The target is a translation initiation inhibitor from Hyphomicrobiales.

Target sequence: MEEQVNNSIRDHATSTGKVVVPAVLKDDVEQFHYAPARRAGDFVFLSGIVASNSQSTAMDAERFRCELRRVFTLMEQLLNACEARVDDVVELQMFHVLGSDRLALDKAGQLAVIAAVRDEFFPAPYPACVELAVAELNSADGLVEIKATAFAPLLPRGQM

Starting minibinder sequence: SKIEENLKESEAKYDELDKLAKKHKKLKKAKDAAKKVIDELKEAIASGDDDLRAFIYIEFSKNDDAAFVLITVENKKGKLLKKYSFNLDLEDN

Backbone model:
């Protein structure tokens, strides 16, 4: 219903646009040397965001929905910081670790929860999408990694 | 009951936010949103409704100078009813 966001996302200018870094990810960027989101001209490229379970107990469907909502909410905030919106996303790439012991769902259940939460953020006419099952993600706790690319021209519509 | 168990978990997260909001005024709106959701769970329990679930996610930066807070309410079928999100710089007061 009501949503409030204080802006703690910092811009770093580049020759073709900018990189945006949320303050909570600053240490990760310094350690792993990646851009959470990078605008280059009219395009915005997001790094993959991982839905994970770092707890020793398997995650049920309710907690998995919450983790997925965190992932997509962060994605939306990064897009907004790059002057883009979720409906500017033209492509999603999704990399699934299926059958993980970290999740108390079978493969079909895992995919169904992911699709349902994705639909909360990406209604018709949907981005282009590819989905792959992978043996593992670079993060050992990872269940799915989701990467978005957006096309979001900065020029006013009347001047394009 | 499931909603009573969920209330206990949500109250624990609210207590964490309340303590931190005394140190960081910028967390006040996140704390107030969590309290509102806690009150909704209590009202549902009092009316015999077991259909609401709330979730409070809190992430801090390494030095506690930034926070991400996500508060959601869903029904027991998993449909999102409310969402509050906060991305906060905690350093400046």
């Amino acid at each position: 219903m009501e949503e409030q966001v204080n802006n703690s996302i910092r811009d770093h200018a580049t020759s073709t646009g900018k990189v945006v870094v949320p303050a909570v990810l600053k240490d990760d960027v310094e350690q792993f040397h990646y851009a959470p989101a990078r605008r280059a001209g009219d395009f915005v490229f997001l790094s993959g965001i991982v839905a994970s379970n770092s707890q020793s107990t398997a995650m049920d469907a309710e907690r998995f929905r919450c983790e997925l909502r965190r992932v997509f909410t962060l994605m939306e905030q990064l897009l907004n910081a790059c002057e883009a919106r979720v409906d500017d996303v033209v492509e999603l790439q999704m990399f699934h670790v299926l059958g993980s012991d970290r999740l108390a769902l079978d493969k079909a259940g895992q995919l169904a929860v992911i699709a349902a939460v994705r639909d909360e953020f990406f209604p018709a006419p949907y981005p282009a999408c590819v989905e792959l099952a992978v043996a593992e993600l670079n993060s050992a706790d990872g269940l799915v990694e989701i990467k978005a690319t957006a096309f979001a021209p900065l020029l006013p519509r009347g001047q394009m | 009951s499931k909603i009573e168990e969920n209330l206990k978990e949500s109250e624990a997260k609210y207590d964490e936010l309340d303590k931190l909001a005394k140190k960081h005024k910028k967390l006040k709106k996140a704390k107030d949103a969590a309290k509102k959701v806690i009150d909704e769970l209590k009202e549902a329990i009092a009316s015999g409704d077991d259909d609401l679930r709330a979730f409070i996610y809190i992430e801090f930066s390494k030095n506690d100078d930034a926070a991400f807070v996500l508060i959601t309410v869903e029904n027991k079928k998993g449909k999102l009813l409310k969402k509050y999100s906060f991305n906060l710089d905690l350093e400046d007061n």

All structures and outcomes here are computed predictions of the binding interface, not measurements.

## Candidate 1: position 84

Changing the binder's tyrosine 84 to arginine is predicted to be tolerated. In the third strand, the tyrosine rests against target Glu2, whereas arginine lies along target Glu3 and forms a salt bridge with it. The charge match brings no net advantage, even with new contacts nearby, so the starting design remains the parent.

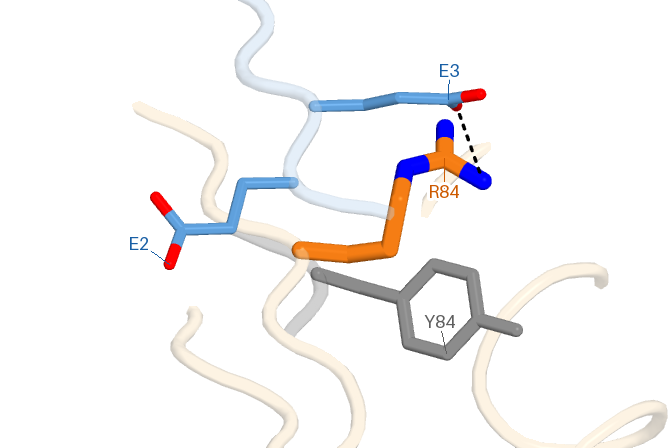
Binder tyrosine 84 (gray) to arginine (orange), with target Glu2 and Glu3 in blue. Here and below, any dashes link polar atoms that lie close in one sampled model; some don't hold up in repeat predictions, and the text doesn't count them.

## Candidate 2: position 29

Lysine 29 to asparagine, in the binder's second helix, scores about level with the parent and is not kept. Lysine only grazes target Gln4 and asparagine only grazes target Asn6, which suggests that this position contributes little.

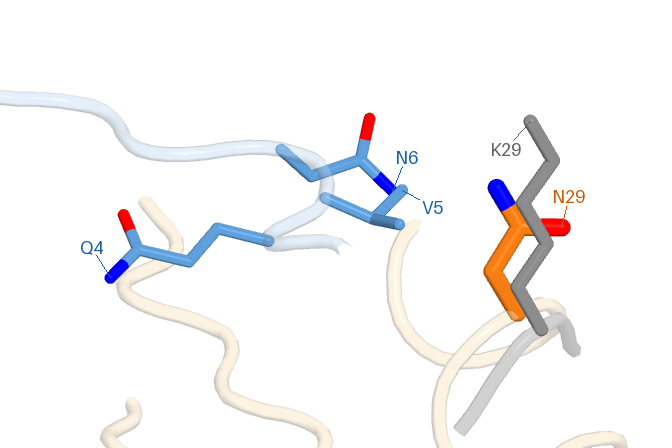
Binder lysine 29 to asparagine, with target Gln4, Val5 and Asn6.

## Candidate 3: position 88

Substituting leucine 88 to phenylalanine in the binder's third strand leaves predicted affinity essentially unchanged. A glancing contact with target Ser8 becomes a backbone hydrogen bond. However, binder Asn87 loses its hydrogen bond to that serine, and binder Asp89 loses its salt bridge to target Arg10. Gains and losses may cancel, and the parent stands.

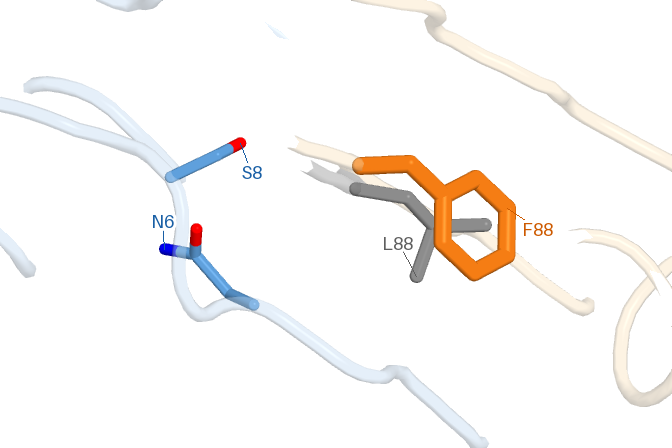
Binder leucine 88 to phenylalanine, with target Asn6 and Ser8.

## Candidate 4: position 80

With leucine 80 to valine, the modelled interface deteriorates. From the loop before the binder's third strand, leucine lies against target Arg69 and Glu120, while valine reaches only Arg69. Both side chains are hydrophobic, so the likely problem is valine's shorter reach. Leucine stays.

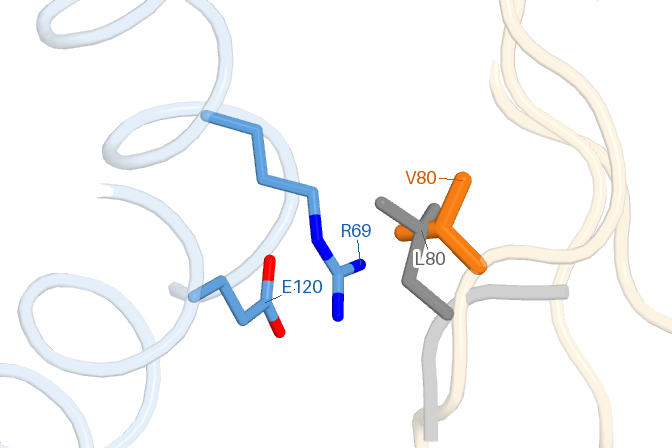
Binder leucine 80 to valine, with target Arg69 and Glu120.

## Candidate 5: position 84

Binder tyrosine 84 to aspartate scores much like the parent and is set aside. Packing shifts from target Glu2 to Glu3, and the aspartate hydrogen-bonds to the Glu3 backbone, at the price of bringing like charges together. Since arginine also makes little difference, charge at this position does not appear decisive.

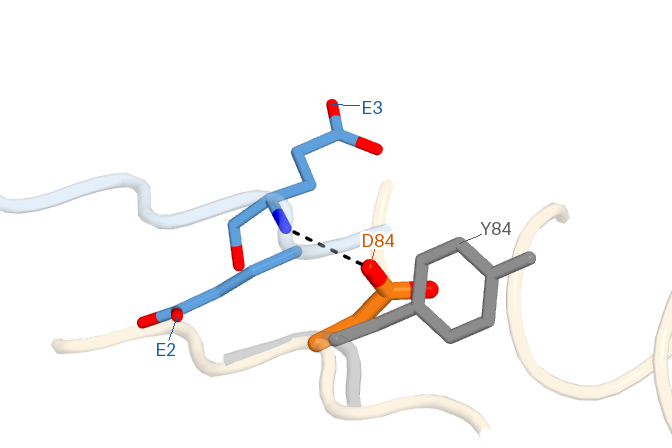
Binder tyrosine 84 to aspartate, with target Glu2 and Glu3.

## Candidate 6: position 89

Aspartate 89 to serine, in the binder's third strand, is predicted to be tolerated. Aspartate touches target Ser8 and pairs with target Arg10; serine trades these contacts for a backbone hydrogen bond to target Asn7. The salt bridge seems replaceable, perhaps because water competes for such charged groups. The parent is unchanged.

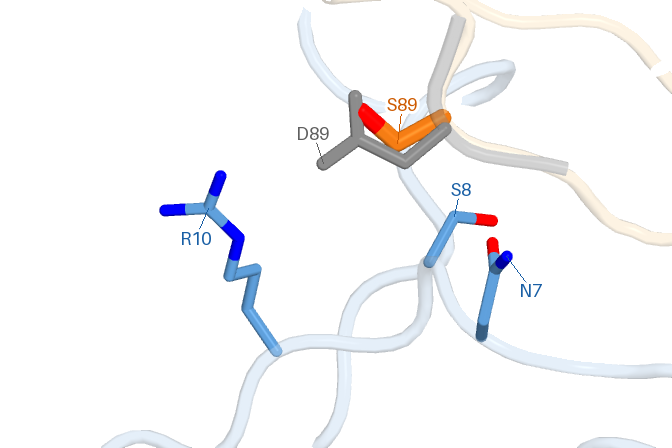
Binder aspartate 89 to serine, with target Asn7, Ser8 and Arg10.

## Candidate 7: position 79

The modelled interface holds steady with lysine 79 to alanine, which is not adopted. In this binder loop, either residue merely brushes target Arg69, so trimming the side chain removes little. Elsewhere, the salt bridge from binder Arg53 to target Glu62 disappears without evident cost.

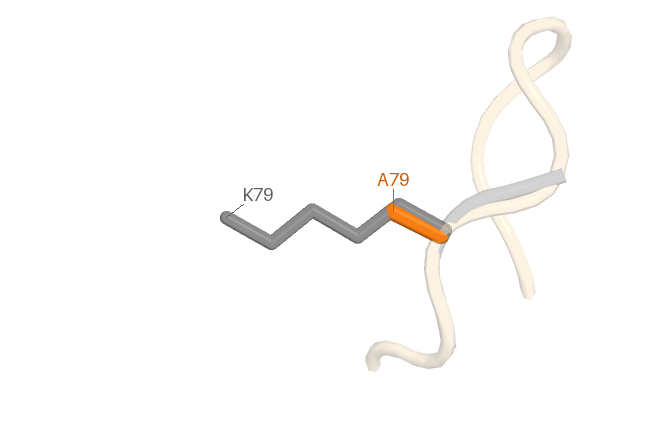
Binder lysine 79 to alanine, with no target residue near enough to draw.

## Candidate 8: position 66

Predicted affinity increases with alanine 66 to glycine, in the binder's second strand. The alanine sits against target Ala23 and Val24, which glycine hardly reaches, but its neighbours gain contacts. Binder Ser61 meets target Val24, binder Asp65 forms a salt bridge with target Lys26, and binder Phe68 reaches target Leu74. Farther away, binder Asn87 loses its hydrogen bond to target Ser8.

Removing the methyl group, or freeing the backbone, may let this region settle more closely onto the target. This candidate becomes the parent.

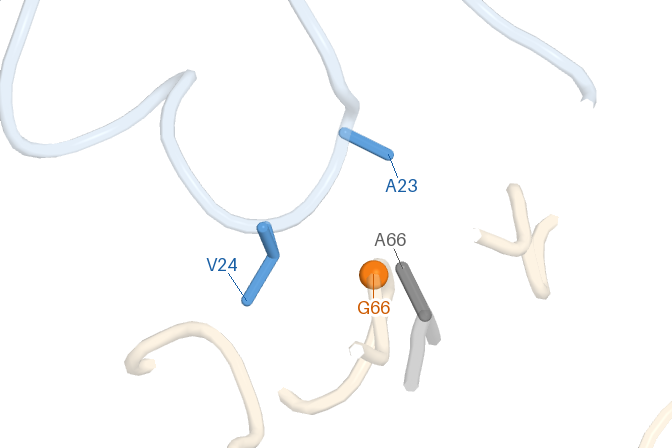
Binder alanine 66 to glycine, with target Ala23 and Val24.

## Candidate 9: position 79

Binder lysine 79 to arginine scores on a par with the Gly66 parent and is not retained. Like lysine and alanine, arginine makes only marginal contact with target Arg69. Neither length nor positive charge seems to matter much at this loop position.

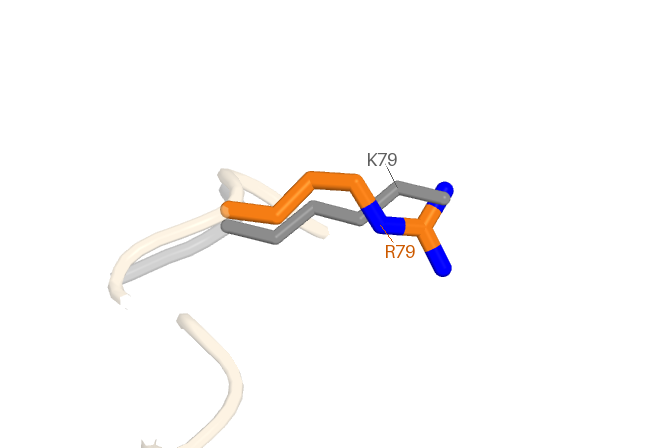
Binder lysine 79 to arginine, with no target residue close enough to show.

## Candidate 10: position 59

Glutamate 59 to histidine, in the binder's first strand, is predicted to be damaging. Both residues lean on target Val24, but binder Phe68 now loses target Leu74. Renewed contacts from binder Asn87 and Asp89 to target Ser8 do not rescue the candidate. The ring may disturb how the nearby hydrophobic surfaces meet, and glutamate is kept.

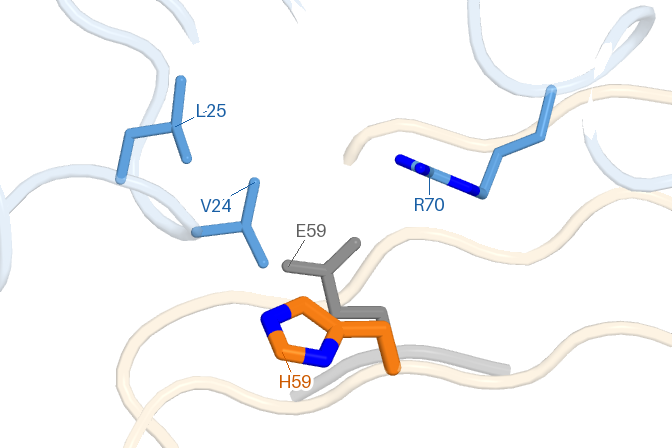
Binder glutamate 59 to histidine, with target Val24, Leu25 and Arg70.

## Candidate 11: position 84

Predicted affinity hardly moves with binder tyrosine 84 to proline. In this parent the tyrosine has no consistent target contact, and proline only skims target Glu3. Binder Asp65 also loses its salt bridge to target Lys26. Proline lacks a backbone amide hydrogen and often disrupts strands, so this position looks unusually permissive. The parent carries on with tyrosine.

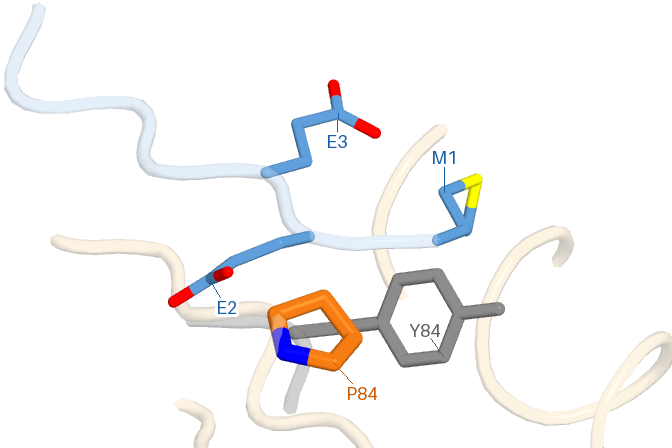
Binder tyrosine 84 to proline, with target Met1, Glu2 and Glu3.

## Candidate 12: position 83

With lysine 83 to arginine, in the binder's third strand, the modelled interface improves. Lysine forms a salt bridge with target Glu76. Arginine keeps it, pairs with target Glu3 as well, hydrogen-bonds to target Thr73 and rests against target Phe121.

Its broad, flat guanidinium group can donate hydrogen bonds in several directions, which probably lets it engage the target's N-terminal strand and adjoining helices together. Although binder Asp65 loses its salt bridge to target Lys26, Arg83 is carried forward with Gly66.

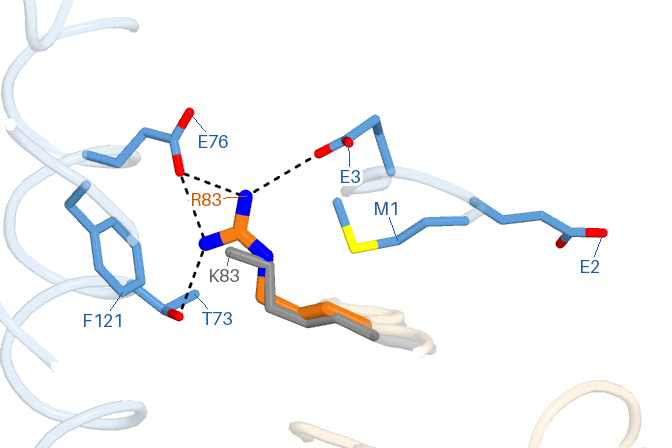
Binder lysine 83 to arginine, with target Met1, Glu2, Glu3, Thr73, Glu76 and Phe121.

## Candidate 13: position 57

Tyrosine 57 to leucine, in the binder's first strand, scores below the parent. Tyrosine lies against target Arg70. Leucine keeps that contact and adds target Cys66, while backbone hydrogen bonds appear elsewhere, so the contacts alone do not explain the result. An aromatic ring may suit the arginine's flat, charged group better than an aliphatic chain does. Tyrosine remains.

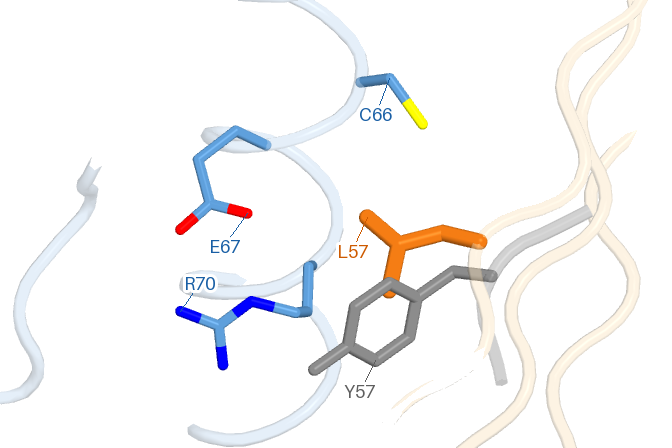
Binder tyrosine 57 to leucine, with target Cys66, Glu67 and Arg70.

## Candidate 14: position 60

Phenylalanine 60 to leucine, also in the binder's first strand, is predicted to be tolerated. Each side chain has only a faint contact with target Val24, and the other contacts are unaffected. The ring appears dispensable, but leucine offers no advantage and is not taken up.

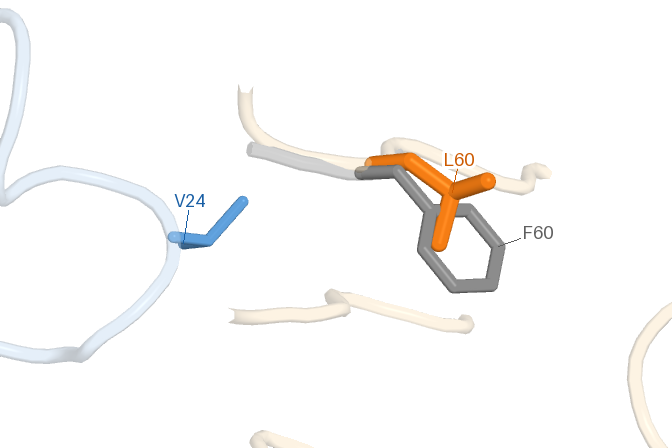
Binder phenylalanine 60 to leucine, with target Val24.

## Candidate 15: position 59

Predicted affinity decreases with binder glutamate 59 to lysine. Lysine still touches target Val24 and adds a salt bridge to target Asp28, while binder Asn87 gains contacts with target Asn6 and Ser8. Yet binder Phe68 loses target Leu74, just as it does with histidine here. The shared loss suggests that this hydrophobic packing outweighs the added polar contacts. The parent keeps Glu59.

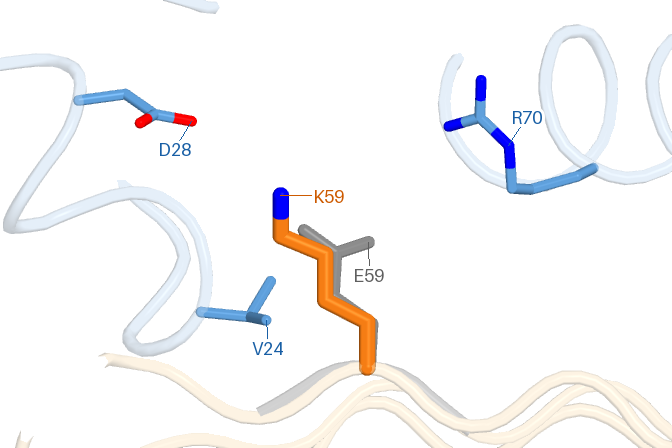
Binder glutamate 59 to lysine, with target Val24, Asp28 and Arg70.

## Candidate 16: position 60

Binder phenylalanine 60 to methionine is predicted to be advantageous. Phenylalanine grazes target Val24 and methionine has no stable target contact, so the effect is probably indirect. Binder Phe68 gains target Gln77, and target Glu2 now pairs backbone to backbone with binder Leu81 and touches binder Lys82. In exchange, binder Lys62 loses a backbone hydrogen bond to target Asp27, and binder Leu70 leaves target Arg69.

Since leucine brings no gain, removing the ring is not enough; methionine's flexible, unbranched chain may let the binder seat differently. Met60 is adopted.

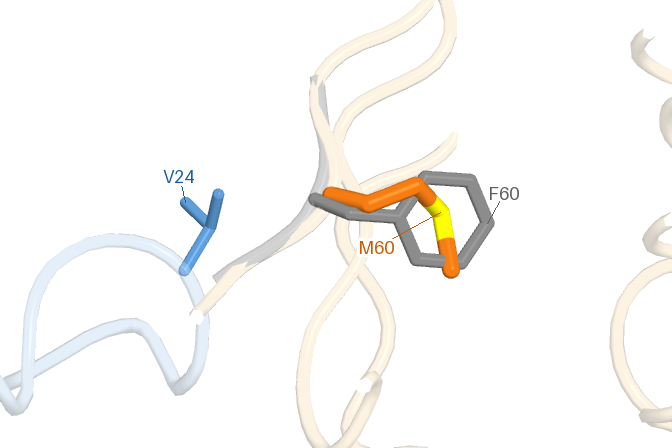
Binder phenylalanine 60 to methionine, with target Val24.

## The resulting design

The best design combines alanine 66 to glycine, lysine 83 to arginine and phenylalanine 60 to methionine. It scores far above the starting design, and its interface is predicted with confidence.

Final sequence: SKIEENLKESEAKYDELDKLAKKHKKLKKAKDAAKKVIDELKEAIASGDDDLRAFIYIEMSKNDDGAFVLITVENKKGKLLKRYSFNLDLEDN

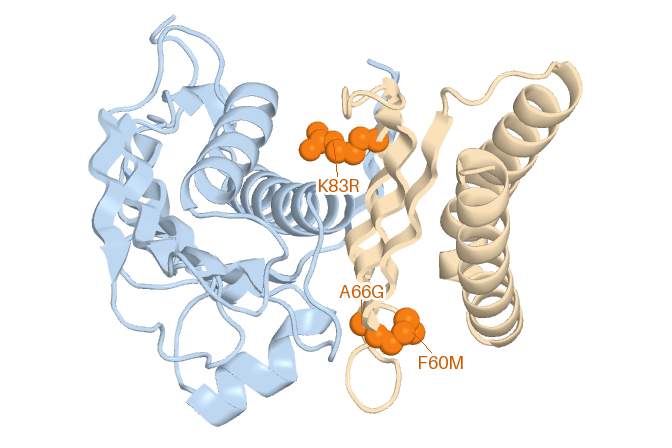
The final complex, with the target pale blue, the binder pale orange and the side chains that differ from the start as orange spheres.

## What the target wants

The predictions favor a binder strand that pairs with the target's N-terminal strand. Binder Leu81, Arg83, Ser85, Asn87 and Asp89 make backbone hydrogen bonds along target Glu2, Gln4, Asn6 and Ser8. Arginine is preferred over lysine at binder position 83, where it reaches target Glu3, Thr73, Glu76 and Phe121.

Against the target's helices, the models favor aromatic and hydrophobic side chains with enough reach: binder Tyr57 on target Arg70, and binder Leu80 across target Arg69 and Glu120. Binder Phe55, Phe68 and Leu70 extend this packing, and binder Glu74 pairs with target Arg65 and Arg69, though these positions are untested. Glycine at binder position 66 and methionine at 60 seem to help through the fit of other residues, while the substitutions tried at 29, 79, 84, 88 and 89 make little difference.

In the binder, the predictions argue against shortening Leu80 to valine, replacing Tyr57 with leucine, or changing Glu59 to histidine or lysine. A new salt bridge is unlikely to pay if it costs the contact between binder Phe68 and target Leu74.